User: The target is a helix-turn-helix transcriptional regulator from Bacteroidota, possibly just one domain of it.

Target sequence: MNTSKLPKKIMLRQHEITADFMKIIDQHLDDVLANRVTEMFEIKDIADTIHIHPTHLSNTIKLVTGCSPCSFYEEKIMNIARQQLKETNKPVAAIAGQLTFDPSNFVKFFKRFEGTSPKQYREKEQATQSETEKSEMITI

Starting nanobody binder, numbered sequentially along the chain: EVQLVESGGGQVETGGSLRLSCQASGSTDSIDFMAWFRQRPGKEREFVATIFSSYNYRTYGSSVKGRFTISRDNAKSTVYLQMNSLKPEDTAVYYCYALTSPSFSWGQGTQVTVSS

The predicted pose of the binder on its target:
């Protein structure tokens, strides 16, 4: 009888893998935004960096986060896109290009996650931000 | 460092509801996501629900989907687990979890007991 247990609990190593995964994604996305790389990592590239099998990475991330690695990576991309739409006046196509997207694919991607187009999102968020800034000036 | 304090556990009848809270303190700006896990009697700790700090993205374990809802109040640095339609098999110690790259934190756990 094999006495090895099949762990269903989160072990210290699995937390460390998850933290390394997030750090690698963050560094890679910084490199993309700085034009140091021209393509997004695939999940297998991240697994290679950590020196584990892609299946082991996927299982670990699902165990710790409840998400697939792809879903988590896409949420990080969405967070960058939201920030640029709120905080800059960059054309939507320029934001897409910086994130290595074709502009039409970026619009579809953004809409799938946010429910609105990037243009609609920017208009809503910048209007709200302008109202907040006026309110803060009045209360001084 | 991040410290997590759970509350809201207790006894409830089958079909009842409870709301768990997890308040985070310390370096809370560094939290990537928060989650709930549970350990049922004689079982290993298992995933219940996740909420990301910066997004509305949420995930649920299959056994709780449709009955449990995770939410947050950023002003209070607090994550909630609304548990509806509770069953005896939901009896467990519920743990709050936060990932704070490169580290992580667990709460001490809160007991939920569902009786007939």
């Amino acid at each position: 009888m094999n006495t090895s247990k099949l762990p269903k609990k989160i072990m210290l190593r699995q937390h460390e893998i998850t933290a390394d995964f997030m750090k690698i994604i963050d560094q890679h996305l910084d490199d993309v935004l700085a034009n140091r790389v021209t393509e997004m990592f695939e999940i297998k590239d991240i697994a290679d960096t950590i020196h584990i099998h892609p299946t082991h990475l996927s299982n670990t991330i699902k165990l710790v986060t409840g998400c697939s690695p792809c879903s988590f990576y896409e949420e990080k991309i969405m967070n960058i896109a939201r920030q640029q739409l709120k905080e800059t006046n960059k054309p939507v196509a320029a934001i897409a290009g910086q994130l290595t997207f074709d502009p039409s694919n970026f619009v579809k991607f953004f809409k799938r996650f946010e429910g609105t187009s990037p243009k609609q999102y920017r208009e809503k968020e910048q209007a709200t931000q302008s109202e907040t800034e006026k309110s803060e000036m009045i209360t001084i | 460092e991040v410290q997590l304090v759970e509350s809201g556990g207790g006894q409830v009848e089958t079909g009842g509801s409870l709301r768990l809270s997890c308040q985070a303190s310390g370096s809370t700006d560094s939290i990537d996501f928060m989650a709930w896990f549970r350990q049922r009697p004689g079982k290993e700790r298992e995933f219940v629900a996740t909420i990301f700090s910066s997004y509305n993205y949420r995930t649920y374990g299959s056994s709780v989907k449709g009955r449990f809802t995770i939410s947050r109040d950023n002003a209070k640095s607090t994550v909630y687990l609304q548990m509806n339609s509770l069953k005896p098999e939901d009896t467990a110690v519920y743990y709050c979890y936060a990932l704070t790259s490169p580290s992580f934190s667990w709460g001490q756990g809160t007991q939920v007991t569902v009786s007939s």

Every structure and every effect on binding here is a computed prediction, not a measurement.

In the first trial, what does replacing the binder's Thr100 with Ser do to predicted binding?

Reply: It improves it. Neither side chain at this CDR3 position makes steady contact with the target. The binder shifts, however, and its framework Arg45 now rests against target Leu6, so the benefit may be indirect. This variant becomes the template for further trials.

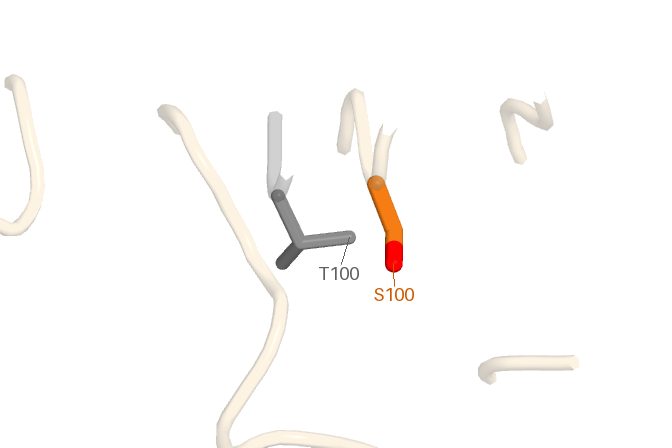
Thr100 to Ser, with the old side chain gray and the new one orange; target residues, blue in the close-ups, are too distant to appear. Each close-up shows one of several predicted models, with close polar atoms joined by dashes; a bond that most other predictions lack is treated as absent in the text.

User: Is Thr59 to Leu with Tyr97 to Phe predicted to be better, worse or a tie?

Reply: Far worse. In the template, Thr59 in CDR2 hydrogen-bonds to the backbone of target Thr65, and Tyr97 in CDR3 to target His15. Both replacements remove a hydroxyl, which may be why the variant has no reliable placement on the target. The template stays.

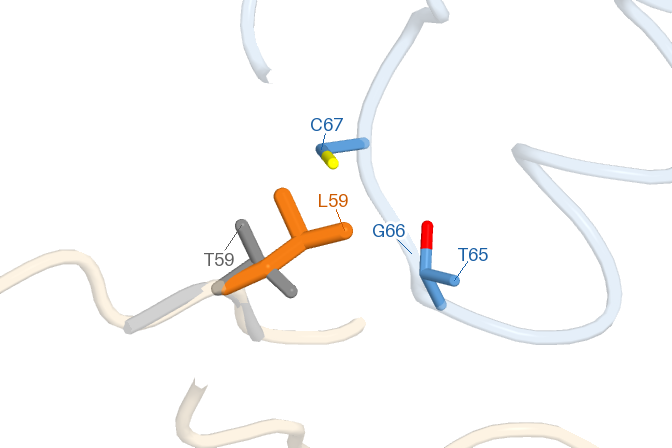
Thr59 to Leu, overlaid on the template's pose beside target Thr65, Gly66 and Cys67.

User: What is the predicted verdict on Phe33 to Asp, Tyr55 to Phe and Tyr97 to Asp?

Reply: Highly detrimental. Phe33 in CDR1 sits against target Thr18, Met22, Val64 and Thr65, Tyr55 in CDR2 against target Glu75, Lys76 and Asn79, and Tyr97 against target His15 and Val64. The variant cannot be placed with confidence. Burying two carboxylates against largely nonpolar surface is a likely cause, though no replacement is isolated.

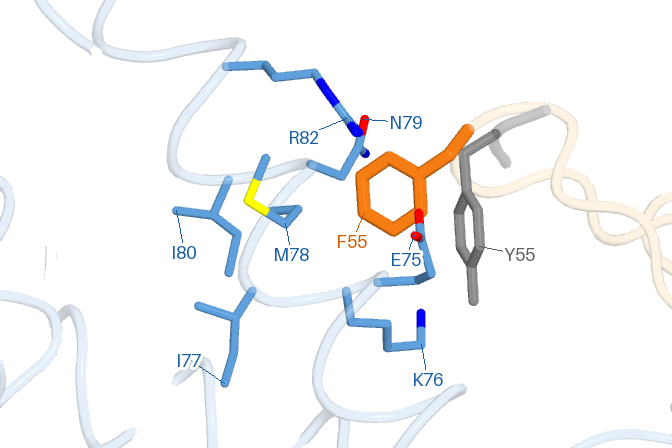
Tyr55 to Phe, overlaid on the template's pose near target Glu75, Lys76 and Asn79.

User: With Phe52 to Tyr, Tyr57 to Val and Tyr97 to Ile, is the variant predicted to bind less well than the template?

Reply: Yes, less well. In CDR2, Phe52 meets target Cys67 and Phe72, while Tyr57 covers target Cys67 and Glu75. Val and Ile give up broad rings, and Ile cannot keep Tyr97's bond to target His15. Any of the three could matter, as the new binding mode is uncertain.

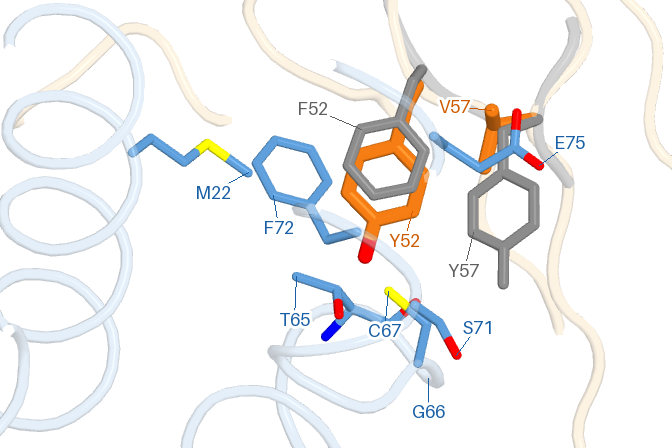
Phe52 to Tyr and Tyr57 to Val, overlaid on the template's pose near target Cys67, Phe72 and Glu75.

User: If Asp32 to Phe, Ser54 to Asp and Tyr57 to Phe were the only differences from the template, would predicted binding remain the same?

Reply: No, it would increase. Asp32 in CDR1 contacts only target Met22, whereas Phe32 spreads over target Ala19, Met22 and Lys23, a helix face that plausibly suits a nonpolar ring. Asp54 brings a negative charge near target Lys76, and Phe57 adds target Ser71 to its contacts. Binder Leu99 loses touch with target Met22. The credit cannot be divided, and all three enter the template.

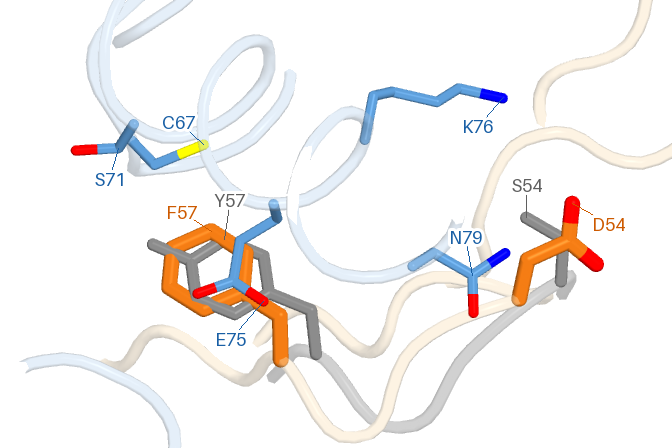
Tyr57 to Phe and Ser54 to Asp, with target Cys67, Ser71, Glu75, Lys76 and Asn79.

User: In which direction do Tyr55 to Ile and Phe104 to His push predicted binding?

Reply: Upward. Ile55 gives up the tyrosine's contact with target Phe72 and its hydrogen bond to target Lys76, but lies along target Glu75, Lys76 and Asn79. In CDR3, Phe104 touches target Leu12 and His15; His104 leaves the leucine and hydrogen-bonds to the histidine. That bond may help, though neither replacement is tested alone. Both are carried forward.

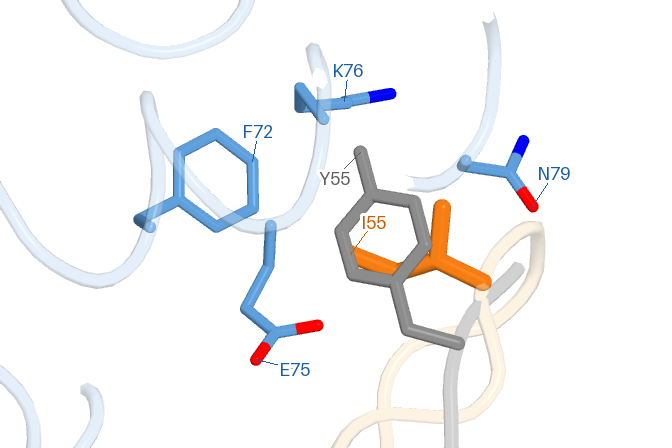
Tyr55 to Ile, with target Phe72, Glu75, Lys76 and Asn79.

User: Briefly, how do Phe52 to Asp and Phe57 to Arg affect predicted binding?

Reply: They impair it severely. The two rings flank target Cys67, with Phe52 also reaching target Met22, Thr65 and Phe72. Arg could in principle pair with target Glu75, but no dependable pose emerges. Charged groups are probably poor substitutes on this mostly nonpolar patch.

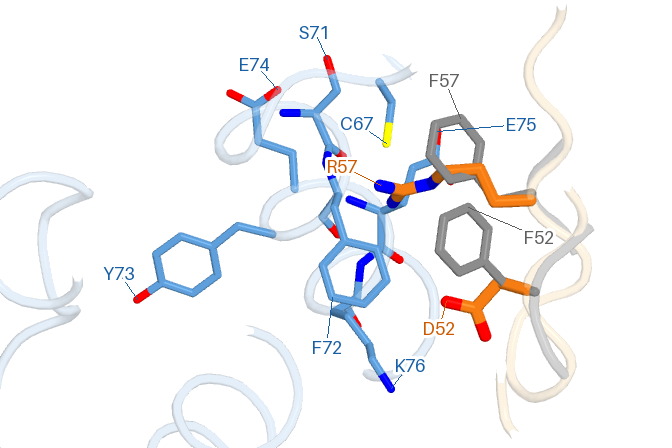
Phe57 to Arg and Phe52 to Asp, overlaid on the template's pose near target Cys67, Phe72 and Glu75.

User: Would you tag the prediction for Phe57 to Ile, Thr59 to Gln and Leu99 to Val as better, worse or a tie?

Reply: Much worse. Ile57 loses target Ser71, and Gln59 loses both target Cys67 and the bond to target Thr65's backbone. In CDR3, Leu99 spans target His15, Thr18 and Ala19, but the shorter Val reaches only the alanine. The binder shifts, and a new bond from its Asp54 backbone to target Asn79 apparently cannot offset the sparser packing.

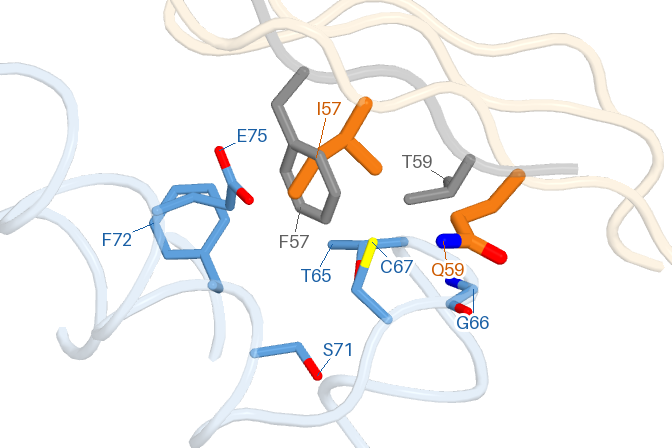
Phe57 to Ile and Thr59 to Gln, with target Thr65, Cys67, Ser71 and Glu75.

User: What is the predicted verdict on Ser101 to Leu?

Reply: Strongly detrimental. Ser101 in CDR3 only grazes target Ala19 and Lys23. Leu presses against both, while binder Phe33 loses contact with target Thr18. The added bulk may disturb neighboring packing, although these contacts hardly explain so large a drop.

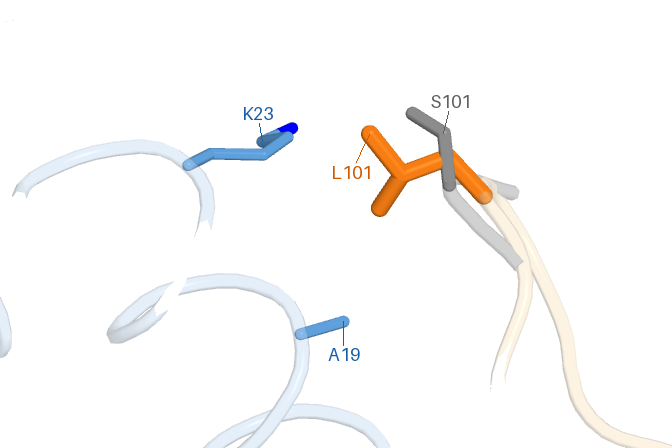
Ser101 to Leu, with target Ala19 and Lys23.

User: Is the Tyr97 to Phe variant expected to bind less well than the template?

Reply: Yes, less well. Tyr97 hydrogen-bonds to target His15 and nestles against it and target Val64. Phe loses the histidine and just brushes the valine. Since only the hydroxyl differs, that group appears to anchor the ring.

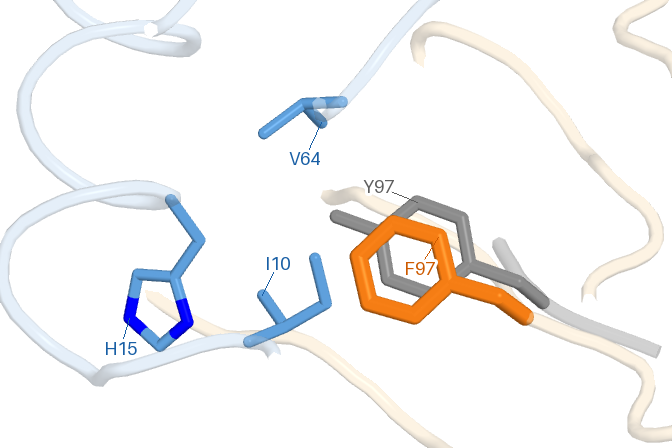
Tyr97 to Phe, with target Ile10, His15 and Val64.

User: Would predicted binding remain the same with Phe32 to Pro, Leu99 to Glu and Ser101 to Gly?

Reply: No, it would fall sharply. All three positions face the target helix running from His15 to Lys23, and the variant finds no convincing pose. Pro removes a broad ring, Glu puts charge where leucine packs, and Gly may loosen CDR3. Their separate effects are unknown.

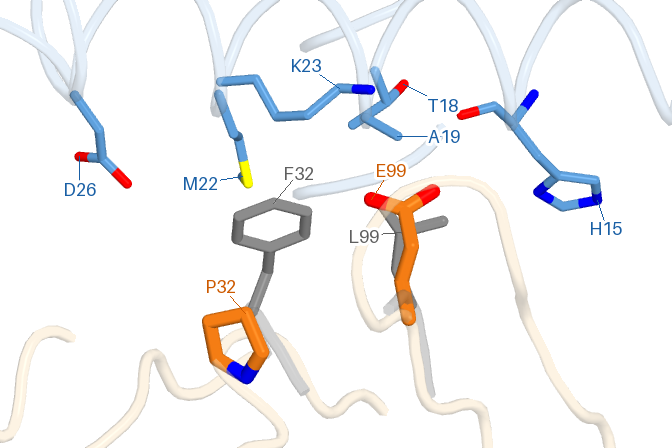
Leu99 to Glu and Phe32 to Pro, overlaid on the template's pose near target His15, Ala19, Met22 and Lys23.

User: Which way do Thr50 to Ile and Ser101 to Gly move predicted binding?

Reply: Steeply downward. Thr50 in CDR2 hydrogen-bonds to the backbone of target Thr65, which the side chain of Ile cannot do. That is a plausible cause, but the variant's placement is unreliable and Gly101 may contribute.

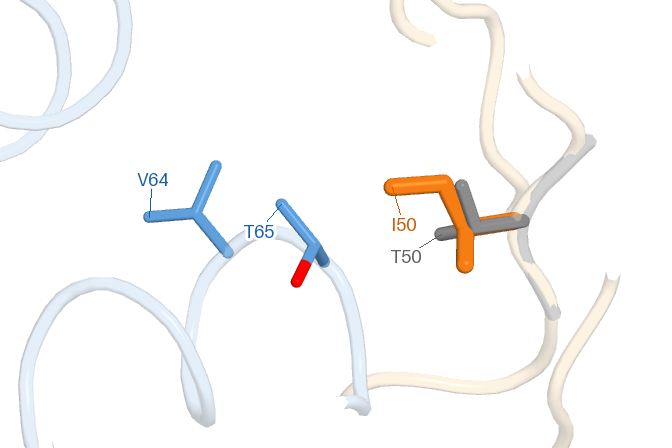
Thr50 to Ile, overlaid on the template's pose beside target Val64 and Thr65.

User: What does Phe33 to Trp do to predicted binding?

Reply: It impairs it greatly. Phe33 fits among target Thr18, Met22, Val64 and Thr65, while with Trp the binder no longer settles into a trustworthy pose. The site probably needs a nonpolar ring of limited size.

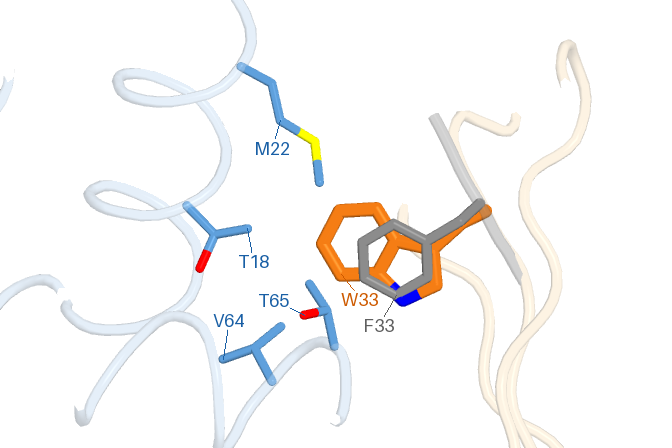
Phe33 to Trp, with target Thr18, Met22, Val64 and Thr65.

User: Are Asp29 to Ser, Asn56 to Asp and Pro102 to Thr together predicted to be better, worse or a tie?

Reply: Better. These positions, one in each CDR, make no lasting target contact before or after. The backbone of binder Ser101 does gain a hydrogen bond to target Lys23. Removing the neighboring proline may allow that, but this is only an inference. All three join the template.

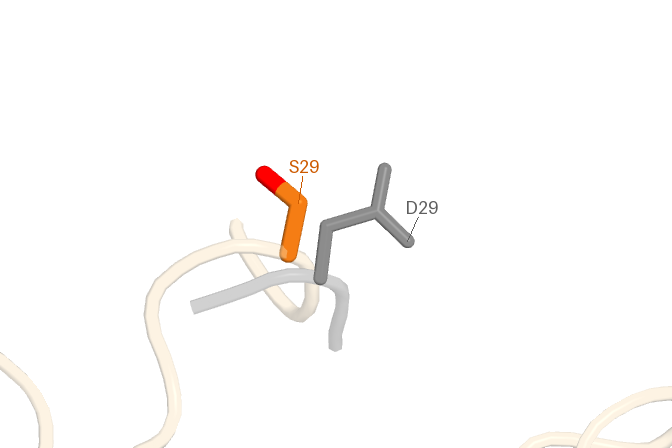
Asp29 to Ser, with no target residue near enough to be drawn.

User: What is the predicted verdict on Thr50 to His, Asp54 to Gly and Ile55 to Lys?

Reply: Very detrimental. Thr50's hydroxyl, which bonds to target Thr65, is gone. So is the salt bridge that Asp54 now makes with target Lys76, although Gly also removes a close like charge from target Asp26. Lys55 would put positive charge beside target Lys76, where Ile packs. With no credible pose, the blame cannot be assigned.

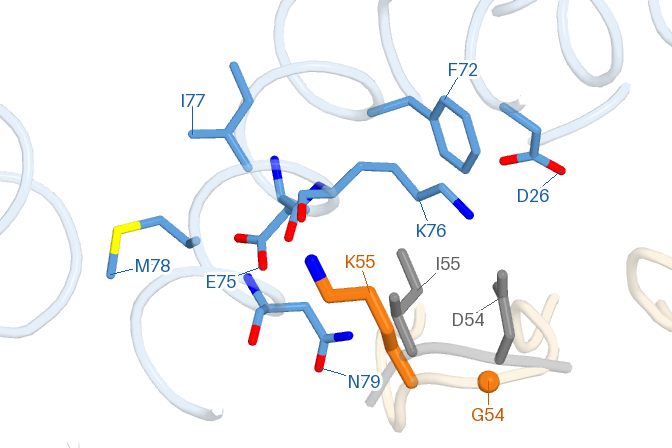
Ile55 to Lys and Asp54 to Gly, overlaid on the template's pose near target Asp26, Glu75 and Lys76.

User: Do Phe32 to Trp, Tyr97 to His and Leu99 to Ile give weaker predicted binding than the template?

Reply: Yes, far weaker. Trp32 loses target Lys23, His97 loses target His15 and scarcely reaches target Val64, and Ile99 trades target Thr18 and Ala19 for Val64. Binder Ser101 also loses its bond to target Lys23. Even related side chains seem to fit this surface poorly when combined.

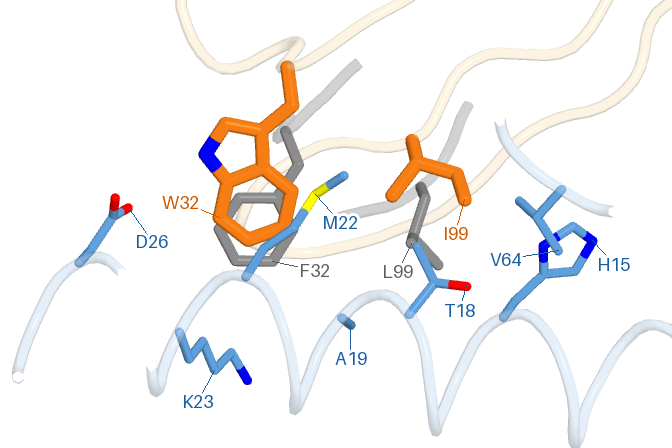
Phe32 to Trp and Leu99 to Ile, with target His15, Thr18, Ala19, Met22, Lys23 and Val64.

User: If Phe57 to Tyr were the only difference from the template, would predicted binding remain the same?

Reply: Yes, about the same. Both rings cover target Cys67 and Glu75, and Tyr also touches target Ser71. The hydroxyl seems unimportant here, suggesting that the earlier gain involving Phe57 owes more to Phe32 or Asp54. The template keeps Phe.

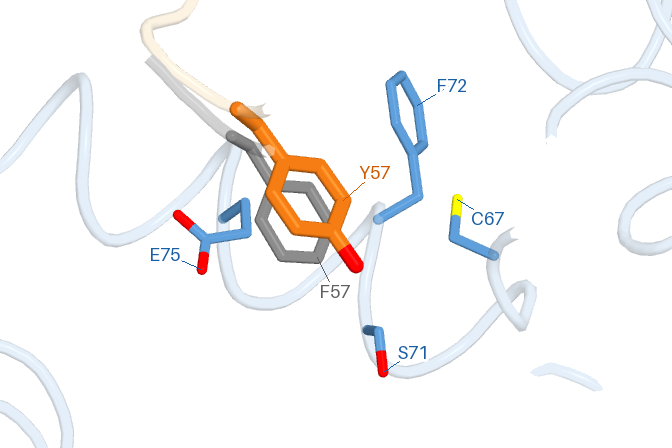
Phe57 to Tyr, with target Cys67, Ser71, Phe72 and Glu75.

User: In which direction do Phe32 to Asn, Leu99 to Tyr and Ser101 to Tyr push predicted binding?

Reply: Downward. Tyr99 gains hydrogen bonds to the target backbone at His15 and Ala19, and Tyr101 gains one to target Asp26. However, Asn32 keeps only target Met22, binder Phe33 loses target Thr18, and binder Phe37 loses target Val64. The lost packing may outweigh the new bonds, and the template stays.

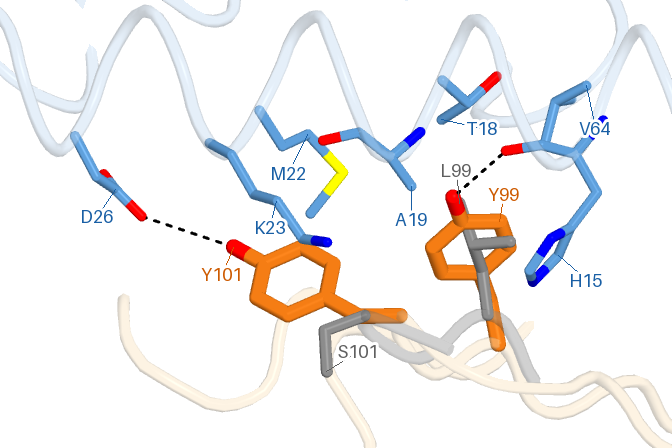
Leu99 to Tyr and Ser101 to Tyr, with target His15, Ala19, Lys23 and Asp26.

User: Which design is best overall?

Reply: The template that carries Ser29, Phe32, Asp54, Ile55, Asp56, Phe57, Ser100, Thr102 and His104. It is predicted to bind far better than the starting nanobody, with a confidently modelled interface.

Its sequence is: EVQLVESGGGQVETGGSLRLSCQASGSTSSIFFMAWFRQRPGKEREFVATIFSDIDFRTYGSSVKGRFTISRDNAKSTVYLQMNSLKPEDTAVYYCYALSSTSHSWGQGTQVTVSS

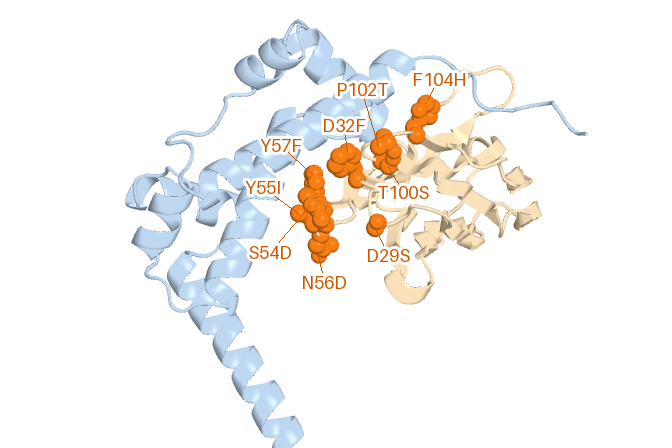
The whole final complex, with the target pale blue, the binder pale orange and side chains that differ from the start as orange spheres.

User: What does this target want from a binder?

Reply: The predictions favor well-fitted nonpolar side chains: binder Phe32, Phe33 and Leu99 against the target helix bearing Thr18, Ala19 and Met22, Phe52 against target Cys67 and Phe72, and Phe or Tyr at binder position 57. Ile55 lies along target Glu75 and Lys76, while framework Phe37 and Phe47 cover target Val64 to Gly66.

They also favor specific polar partners: binder Tyr97 and His104 for target His15, Thr50 and Thr59 for the backbone of target Thr65, and Asp54 for target Lys76. A small Ser at binder position 101 leaves its backbone bonded to target Lys23.

Single replacements argue most clearly against enlarging Phe33, adding bulk at position 101 and removing Tyr97's hydroxyl. Combined replacements suggest also avoiding charge at the nonpolar positions and keeping both threonines. Extra contacts do not ensure better predicted binding, while loop residues outside the interface can improve it.